Side-chain replacements in a nanobody designed against Cu-Zn superoxide dismutase

The site on this target, a Cu-Zn superoxide dismutase from unclassified Candidatus Omnitrophota, is chemically mixed. Its loops and strands place nonpolar side chains among charged groups and exposed backbone, so a binder must cover the former without leaving the latter short of water or hydrogen-bond partners. Nothing here rests on a binding experiment; structures and outcomes alike are computed.

Target sequence: MKEQHTIMEHTSMMETETIEAKAQLRNNKGIEIGNVMFTQKDNGVEINVEVNNMPQGVYAFHIHENGLCDTPDYKSCGGHFNPFGKKHGFLNQEGPHAGDLPNIEVNSNGKGYMRVMTSRMTLRKGEMNSLFKEGGTAVILHQGPDDYISDPAGHGGARIACGIIEEMN

Starting nanobody (VHH): QVQLVESGGGLVQAGGSLRLSCAASGSTDGISVGGWYRQAPGKQRDFLAVITSFGLIRYADSVKGRFTISRDNAKNTAYLQMNSLKVEDTAVYYCAALGFYPSGEKYWGQGTQVTVSS

The two are predicted to dock like this:
Amino acid sequence: MKEQHTIMEHTSMMETETIEAKAQLRNNKGIEIGNVMFTQKDNGVEINVEVNNMPQGVYAFHIHENGLCDTPDYKSCGGHFNPFGKKHGFLNQEGPHAGDLPNIEVNSNGKGYMRVMTSRMTLRKGEMNSLFKEGGTAVILHQGPDDYISDPAGHGGARIACGIIEEMN
Amino acid sequence: QVQLVESGGGLVQAGGSLRLSCAASGSTDGISVGGWYRQAPGKQRDFLAVITSFGLIRYADSVKGRFTISRDNAKNTAYLQMNSLKVEDTAVYYCAALGFYPSGEKYWGQGTQVTVSS
């Protein structure tokens, strides 16, 4: 949608610039299998995920605390992004992690999509839950589904793709 | 908005069975997960079971083997079959659901009382 200016802009109103981020998901052979777009909104971050060329199935998807994607196991990205010290899982009474996100369902054509809005993180710098914190952040696709309850990781299994979350200009 | 309504609670003797239902109504197209919890007097609300839209099922150890979760996609209804009930199962039982768009939200039902007598 095009940005809109009110008649009052000439005197007092200012247009707010949109803050965006992206991540390219690559498997441990360096093959791009998807992309993630982050858009700052007034009350949270909108996240849009596309994956391609994946076996049909359900895959856990999370934000991790370090902006590193060292192959083959992606241990360098650390654990889930969790600035508020919560447990894993939307259904966990002590959760969720700030980095907990919905599963990605991949259809028989090898394509998957996921869209969510969350207030647990921000693209604004200098906040405790910023994705642009020191050390950065990354997205991780896991081999199996998140059960939404089991701490620490929802039993999603091995990390099969990773993408560093980068600010867009 | 999503509304969740539990039914099937009541009084039952130890060793008996009950089947709880959780019907979802309203804007349910974003609901992908159903779960059951219970809360006994003076205790925290405890997780019992979860079923996802893609068929993943998990149980708390305390009810594994006695309780069975299922769902009927056509009716937007989840079920909890409770067998071999014990006095310790006495609680208010709550269903929960997850909706992720436009924002991640957990919905709770009002609860249904289950009382197991000796």
């Amino acid at each position: 949608m095009k940005e809109q200016h009110t008649i009052m802009e000439h005197t007092s109103m200012m247009e707010t610039e949109t803050i965006e981020a992206k991540a390219q998901l690559r498997n441990n052979k360096g093959i791009e299998i998807g992309n993630v777009m982050f858009t700052q909104k007034d009350n949270g971050v909108e996240i849009n995920v596309e994956v391609n060329n994946m076996p049909q199935g359900v895959y856990a998807f999370h934000i991790h605390e370090n902006g590193l994607c060292d192959t083959p196991d992606y241990k360098s990205c650390g654990g889930h992004f969790n600035p508020f010290g919560k447990k894993h899982g939307f259904l966990n009474q002590e959760g969720p992690h700030a980095g907990d996100l919905p599963n990605i369902e991949v259809n028989s054509n090898g394509k998957g999509y996921m869209r969510v809005m969350t207030s647990r993180m921000t693209l604004r710098k200098g906040e405790m839950n910023s994705l642009f914190k020191e050390g950065g952040t990354a997205v991780i696709l896991h081999q199996g589904p998140d059960d939404y309850i089991s701490d620490p990781a929802g039993h999603g299994g091995a990390r099969i793709a990773c993408g560093i979350i980068e600010e867009m200009n | 908005q999503v509304q969740l309504v539990e039914s099937g609670g009541g009084l039952v003797q130890a060793g008996g069975s009950l089947r709880l239902s959780c019907a979802a109504s309203g804007s349910t197209d974003g609901i992908s997960v159903g779960g059951w919890y219970r809360q006994a007097p003076g205790k925290q609300r405890d997780f019992l079971a979860v079923i996802t839209s893609f068929g993943l099922i998990r149980y708390a150890d305390s009810v594994k083997g006695r309780f069975t979760i299922s769902r009927d996609n056509a009716k937007n209804t989840a079920y909890l079959q409770m067998n071999s009930l014990k006095v310790e199962d006495t609680a208010v039982y709550y269903c929960a659901a997850l909706g992720f768009y436009p924002s991640g939200e957990k919905y709770w039902g009002q609860g249904t009382q289950v009382t197991v007598s000796s």

Residues are numbered sequentially along each chain, not by an antibody convention. Each round alters the working design, meaning the best binder so far, and is compared with it.

1. The first round replaces L with R at position 98 and K with Q at position 106, both in CDR3. L98 lies against target F90, L91 and Y148, and K106 hydrogen-bonds to the backbone of target F90. Predicted binding is greatly reduced, and the starting design is retained. No reliable complex emerges. Placing a charge in a nonpolar cluster is a plausible cause, although the replacements are not separated.

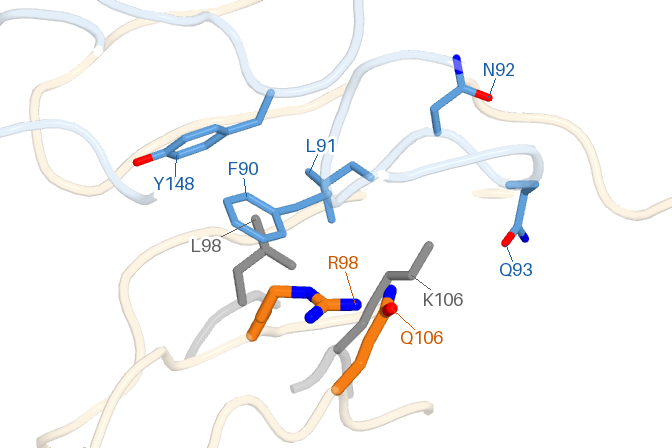
L to R at position 98 and K to Q at position 106 near target F90, L91 and Y148, with old side chains gray, new ones orange and target residues blue. In every panel, a dashed line is a polar contact in that particular model; some don't hold up in repeat predictions, and the text doesn't count them.

2. F to Y at position 54, in CDR2, is paired with F to Y at position 100, in CDR3. F54 touches target V58, N103 and P145, while F100 touches target F90, P102 and Y148. Computed binding goes down, and the pair is dropped. The binder's placement is uncertain; either added hydroxyl could be costly to bury.

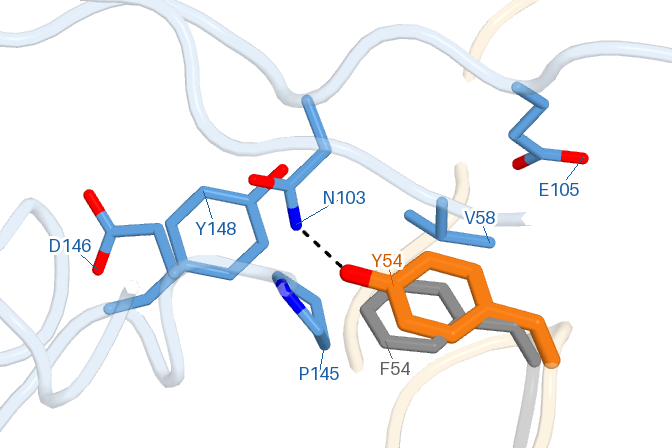
F to Y at position 54, with target V58, N103 and P145.

3. The same phenylalanines, with the same contacts, now undergo F to W at position 54 and F to Y at position 100. This combination is expected to reduce affinity sharply and is discarded. Without a dependable structure, the effect of the larger ring cannot be told from that of the hydroxyl.

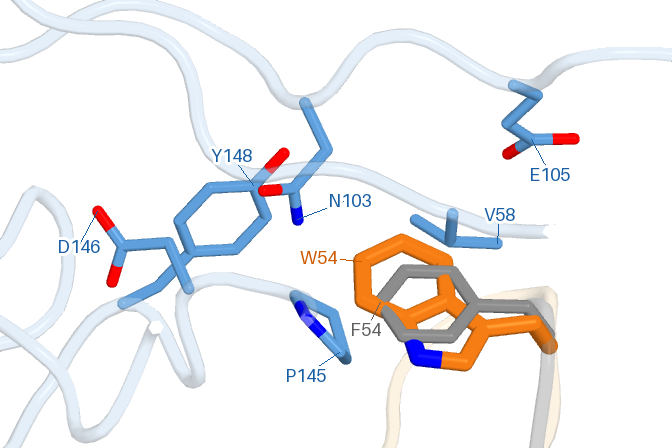
F to W at position 54, with target V58, P145 and Y148.

4. F to W at position 54 is made alone, changing the ring that meets target V58, N103 and P145. Predicted binding is reduced, so F54 stays. W54 trades target P145 for Y148, and binder Y101 gains contacts with target E46 and V116. The indole may fit this surface less well. The larger loss in round 3 suggests that Y100 carries its own penalty.

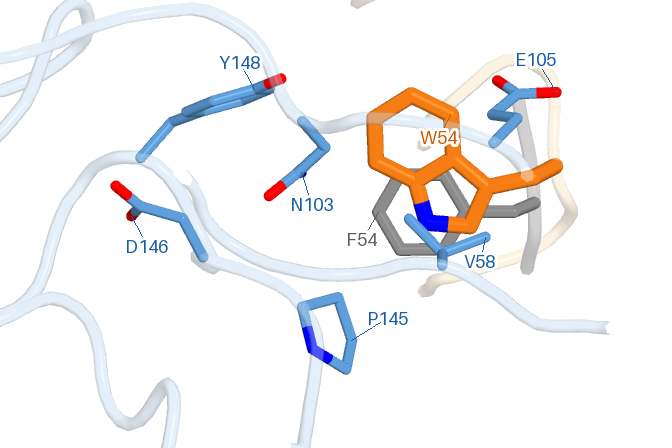
F to W at position 54, beside target V58, N103 and Y148.

5. Y to R at position 101 alters a CDR3 residue that rests against target R115. Predicted binding is essentially unchanged, and the working design keeps Y101. R101 finds no lasting partner, which suggests that the tyrosine's contact contributes little.

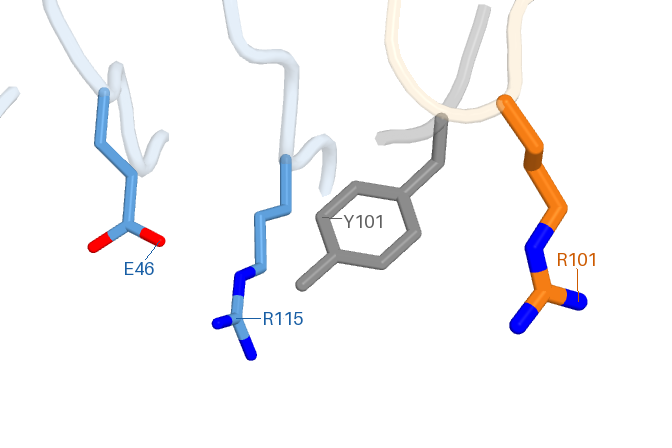
Y to R at position 101, with target E46 and R115.

6. L to F at position 56, in CDR2, accompanies Y to V at position 101. L56 contacts target P145 and D147, and Y101 contacts target R115. Computed binding falls steeply, and neither replacement is kept. The variant cannot be placed with confidence. Since position 101 tolerates arginine, crowding by F56 is a reasonable suspect, but valine could also disturb CDR3.

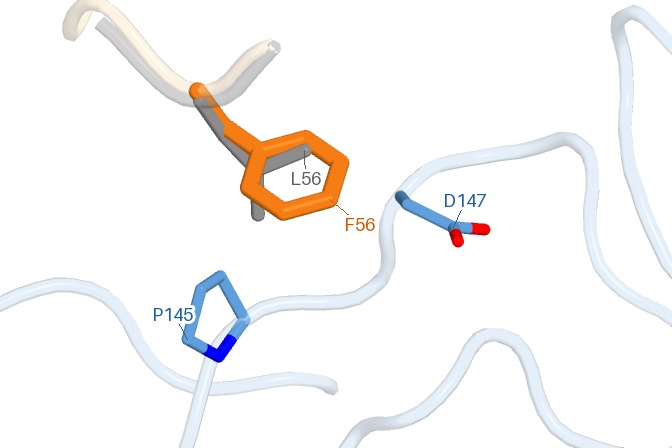
L to F at position 56 near target P145 and D147, with the variant laid onto the earlier design's pose.

7. This round combines F to Y at position 100 with S to Y at position 103. F100 sits against target F90, P102 and Y148, and S103 against target M117. The pair is expected to reduce affinity and is set aside. No trustworthy geometry is available to explain this, though the recurrence of Y100 from rounds 2 and 3 hints that its hydroxyl suits the nonpolar patch poorly.

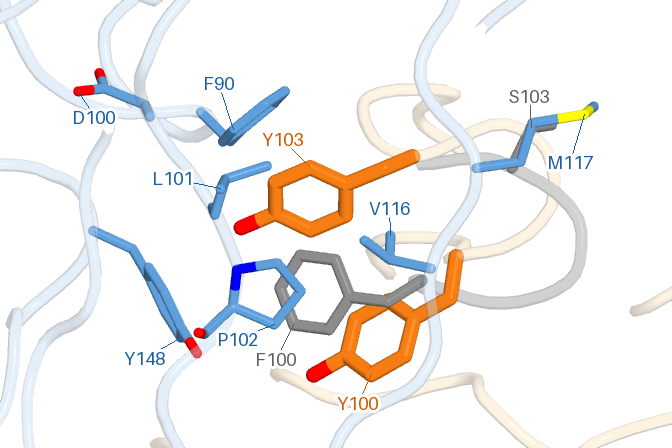
F to Y at position 100 and S to Y at position 103, with target F90, P102, M117 and Y148.

8. G to I at position 104 changes a CDR3 residue whose backbone hydrogen-bonds to that of target M117. Predicted binding is greatly improved, and the variant becomes the working design. I104 no longer shows that bond but nestles against target F90 and V116. The likely gain is burial of nonpolar surface that glycine, lacking a side chain, cannot cover.

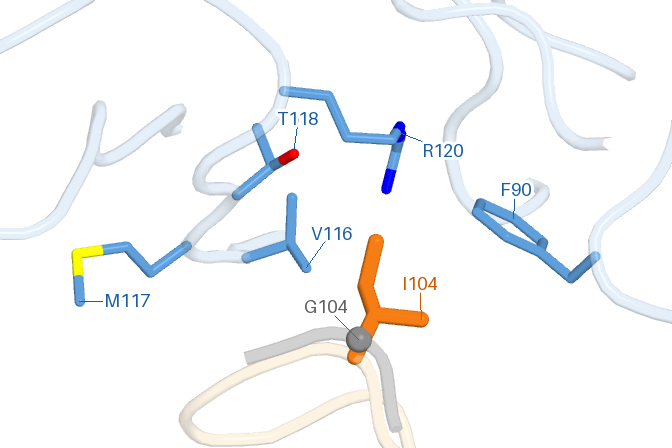
G to I at position 104, with target F90, V116 and M117.

9. With I104 in place, F to Y at position 54 is tested alone, at the contact with target V58, N103 and P145. Computed binding holds about level, and F54 is retained. Y54 keeps target V58, reaches E105 and hydrogen-bonds to N103, perhaps offsetting the loss of P145. This further implicates Y100 in round 2, although the background differs.

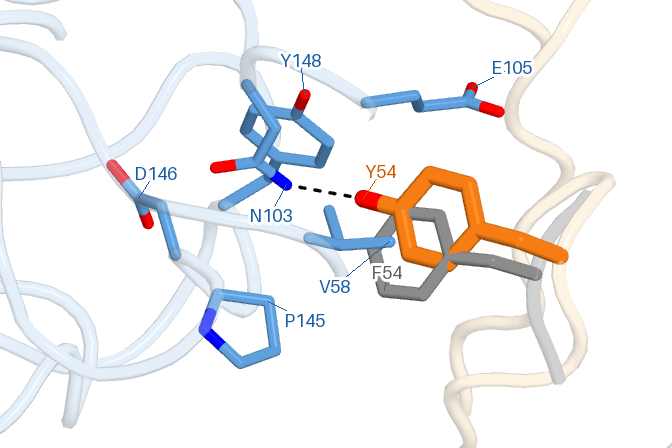
F to Y at position 54, beside target V58, N103 and E105.

10. F to L at position 54 puts an aliphatic side chain where the ring touches target V58, N103 and P145. Computed binding goes down, and the replacement is rejected. The binder shifts, and L54 meets target E105 through packing and a backbone hydrogen bond. Framework Y37 moves its hydrogen bond from the backbone of target L91 to that of D147, and framework F47 leaves target I149. An aromatic ring at position 54 may therefore help set the binder's orientation.

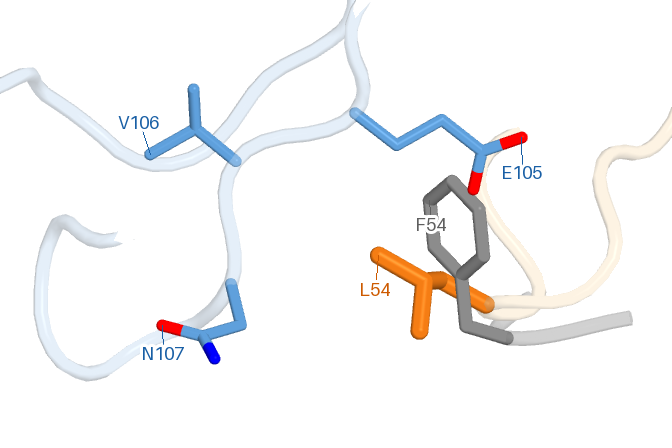
F to L at position 54 near target E105, V106 and N107, with the old binder laid onto the new pose.

11. R to E at position 58, in CDR2, is combined with L to M at position 98. R58 forms a salt bridge with target D147 and touches I149 and H155, while L98 contacts target F90, L91 and Y148. Predicted binding is reduced, leaving the working design as it is. E58 brings a negative charge close to target D147, and M98 retains only target F90. Repulsion and lost packing may both contribute.

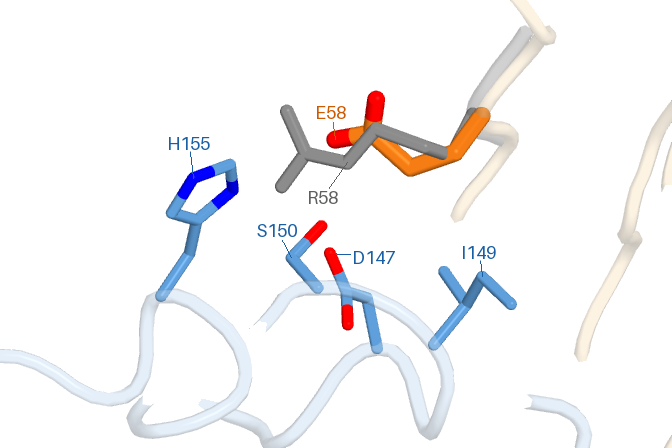
R to E at position 58, with target D147, I149 and H155.

12. F to W at position 54 is joined by I to V at position 104. F54 touches target V58, N103 and P145, and I104 touches target F90 and V116. Little change in affinity is expected, and the pair is not adopted. W54 again exchanges target P145 for Y148, while V104 contacts target F90 and P102. Valine seems to preserve useful nonpolar cover; the tryptophan penalty of round 4 is either offset or absent in this background.

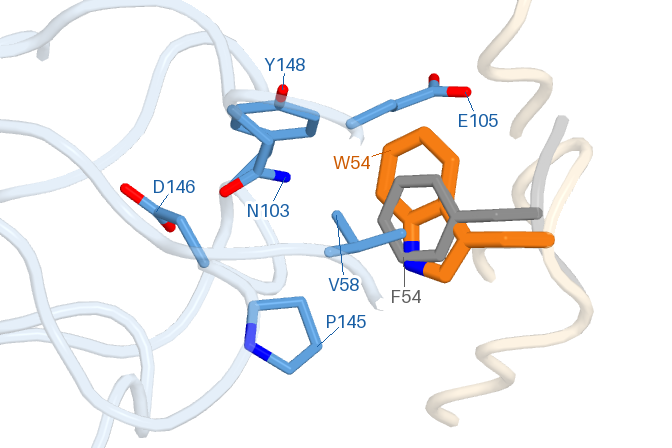
F to W at position 54, among target V58, N103, P145 and Y148.

13. Y to F at position 101 removes the hydroxyl from a residue that now both touches and hydrogen-bonds to target R115. Predicted binding is about the same, so Y101 remains. F101 still lies against target R115. The hydrogen bond seems to be worth little, as is common where water can substitute.

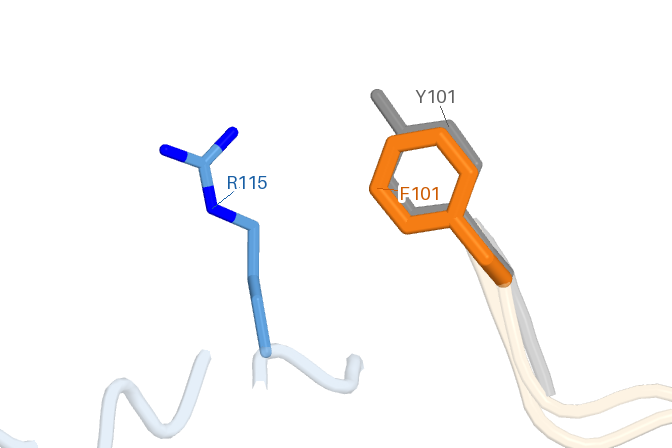
Y to F at position 101, with target R115.

14. S to D at position 103 adds a charge to a residue that only grazes target M117. Computed binding scarcely moves, and serine is kept. D103 is similarly peripheral, which probably explains the tolerance. Nearby, the backbone of binder P102 bonds to target R115 instead of M117, and binder Y101 loses its hydrogen bond to target R115.

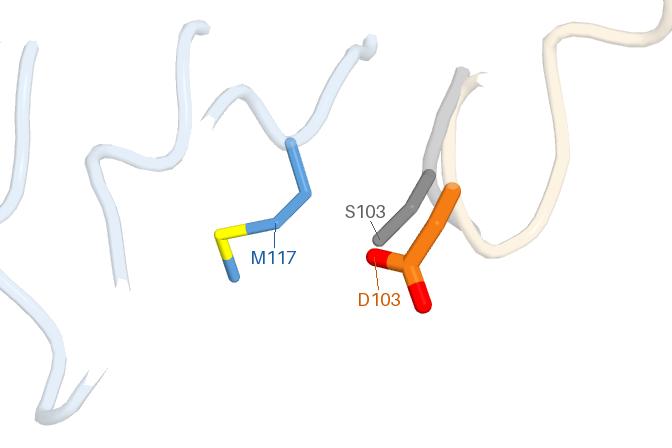
S to D at position 103, with target M117.

15. V to H at position 50, in CDR2, comes with I to W at position 104. V50 contacts target L91, and I104 contacts target F90 and V116. Predicted binding is much reduced, and both are discarded. H50 still touches target L91. W104 spreads over target F90, L101, P102, V116 and Y148, with hydrogen bonds to D100, M117 and R120, but binder F100 loses target F90 and Y148. The indole may displace F100, or the polar histidine may suit target L91 poorly. More contacts at one residue need not improve the whole interface.

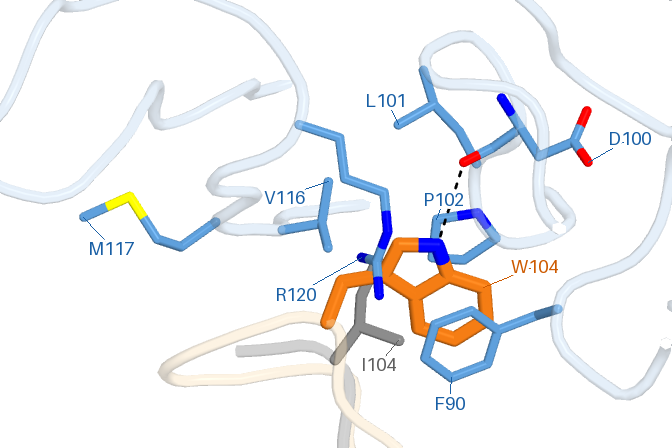
I to W at position 104, with target F90, D100, P102, V116 and R120.

16. Y to F at position 101 is paired with S to A at position 103. Y101 touches and hydrogen-bonds to target R115, and S103 brushes target M117. Predicted binding is effectively unchanged, and the working design stands. F101 has no persistent contact and A103 remains marginal, while framework Y37 and R45 pick up target Q93. Both hydroxyls appear dispensable.

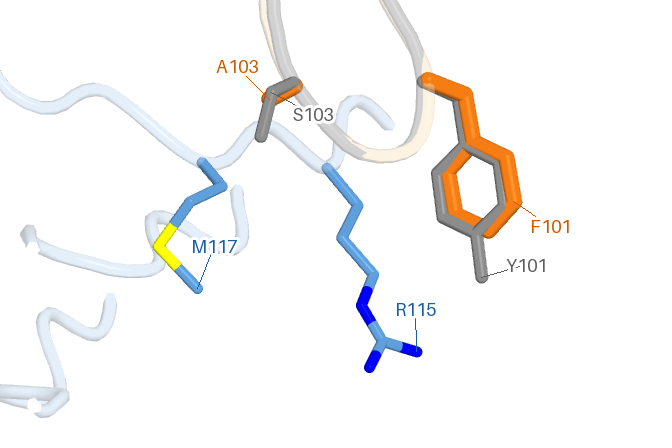
Y to F at position 101 and S to A at position 103, with target R115 and M117.

17. T to L at position 52, in CDR2, is made together with K to L at position 106. T52 rests on target Y148, and K106 hydrogen-bonds to the backbone of target F90. Computed binding goes up, and both replacements enter the working design. L52 spans target D147 and Y148, whereas L106 only skims target F90 and L91. Binder Y37 gains target Q93, but binder V33 loses target Y148, F54 loses target N103, and Y101 loses its bond to target R115. Broader packing by L52 may be responsible, though removing a charge beside nonpolar surface could also help.

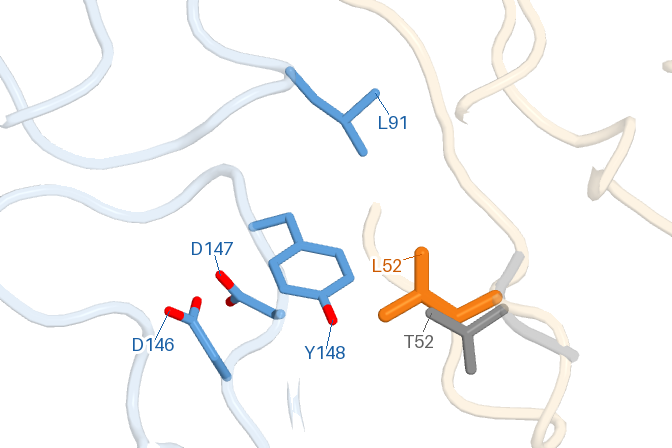
T to L at position 52, with target L91, D147 and Y148.

18. V to A at position 33, in CDR1, accompanies P to G at position 102, in CDR3. In the working design, V33 has no stable contact and binder P102 makes only glancing contact with target M117. The pair is expected to enhance affinity and is carried forward. A33 lightly touches target L91 and Y148, and G102 forms a backbone hydrogen bond with target M117, as proline does in the starting design. Glycine's flexibility may let the loop settle against the strand, but a contribution from alanine cannot be excluded.

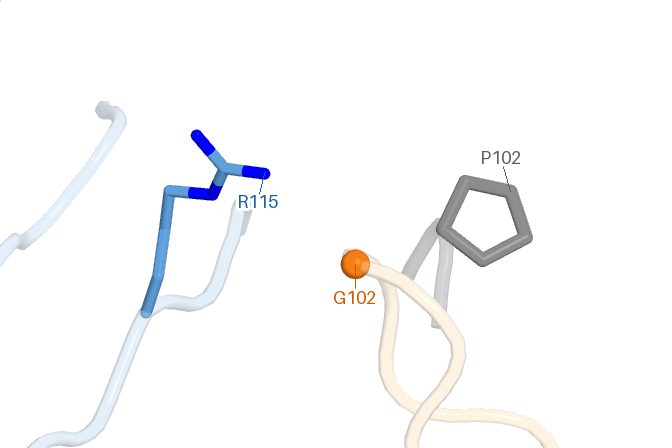
P to G at position 102, with target R115.

The best design overall is that of round 18, which differs from the start by A33, L52, G102, I104 and L106. Its predicted binding is greatly improved over the starting nanobody, and its interface is modelled with confidence.

Final sequence: QVQLVESGGGLVQAGGSLRLSCAASGSTDGISAGGWYRQAPGKQRDFLAVILSFGLIRYADSVKGRFTISRDNAKNTAYLQMNSLKVEDTAVYYCAALGFYGSIELYWGQGTQVTVSS

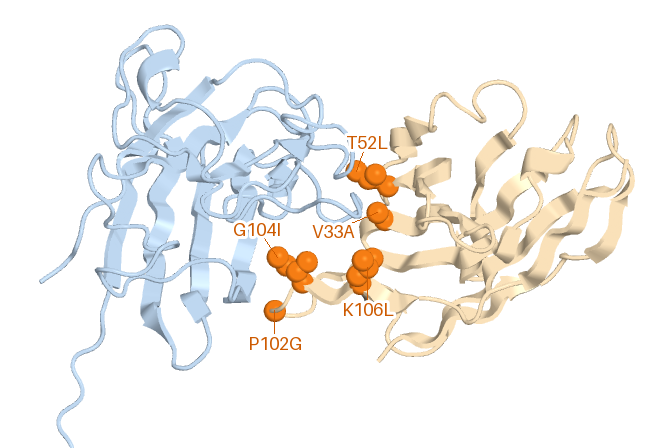
The whole final complex, with the target pale blue, the binder pale orange and the side chains that differ from the start as orange spheres.

The predictions favor, above all, well-fitted nonpolar cover for target F90, L91, V116 and Y148. Binder V50, L52, L98, F100 and I104 supply it, and the clearest single gain comes from a medium-sized, branched side chain at position 104. At position 54 they favor an aromatic ring against target V58: phenylalanine and tyrosine are comparable, tryptophan shows no advantage, and leucine lowers computed binding.

The favored polar contacts are specific. Binder R58 pairs with target D147 and hydrogen-bonds to H155, Y37 bonds to the backbone of target L91, and the backbone of G102 meets that of target M117. Binder L56 and F47 add packing against target D147 and I149, respectively. Positions 101 and 103 accept several side chains with little predicted effect, while A33, L52, G102 and L106 are supported only as members of pairs.

The predictions disfavor variants with arginine or methionine at position 98, an acid at 58, tyrosine at 100, phenylalanine at 56, or histidine at 50 together with tryptophan at 104. These cautions all come from combined replacements, but they suggest keeping polar groups out of the nonpolar patch, like charge away from target D147, and added bulk from displacing neighboring contacts.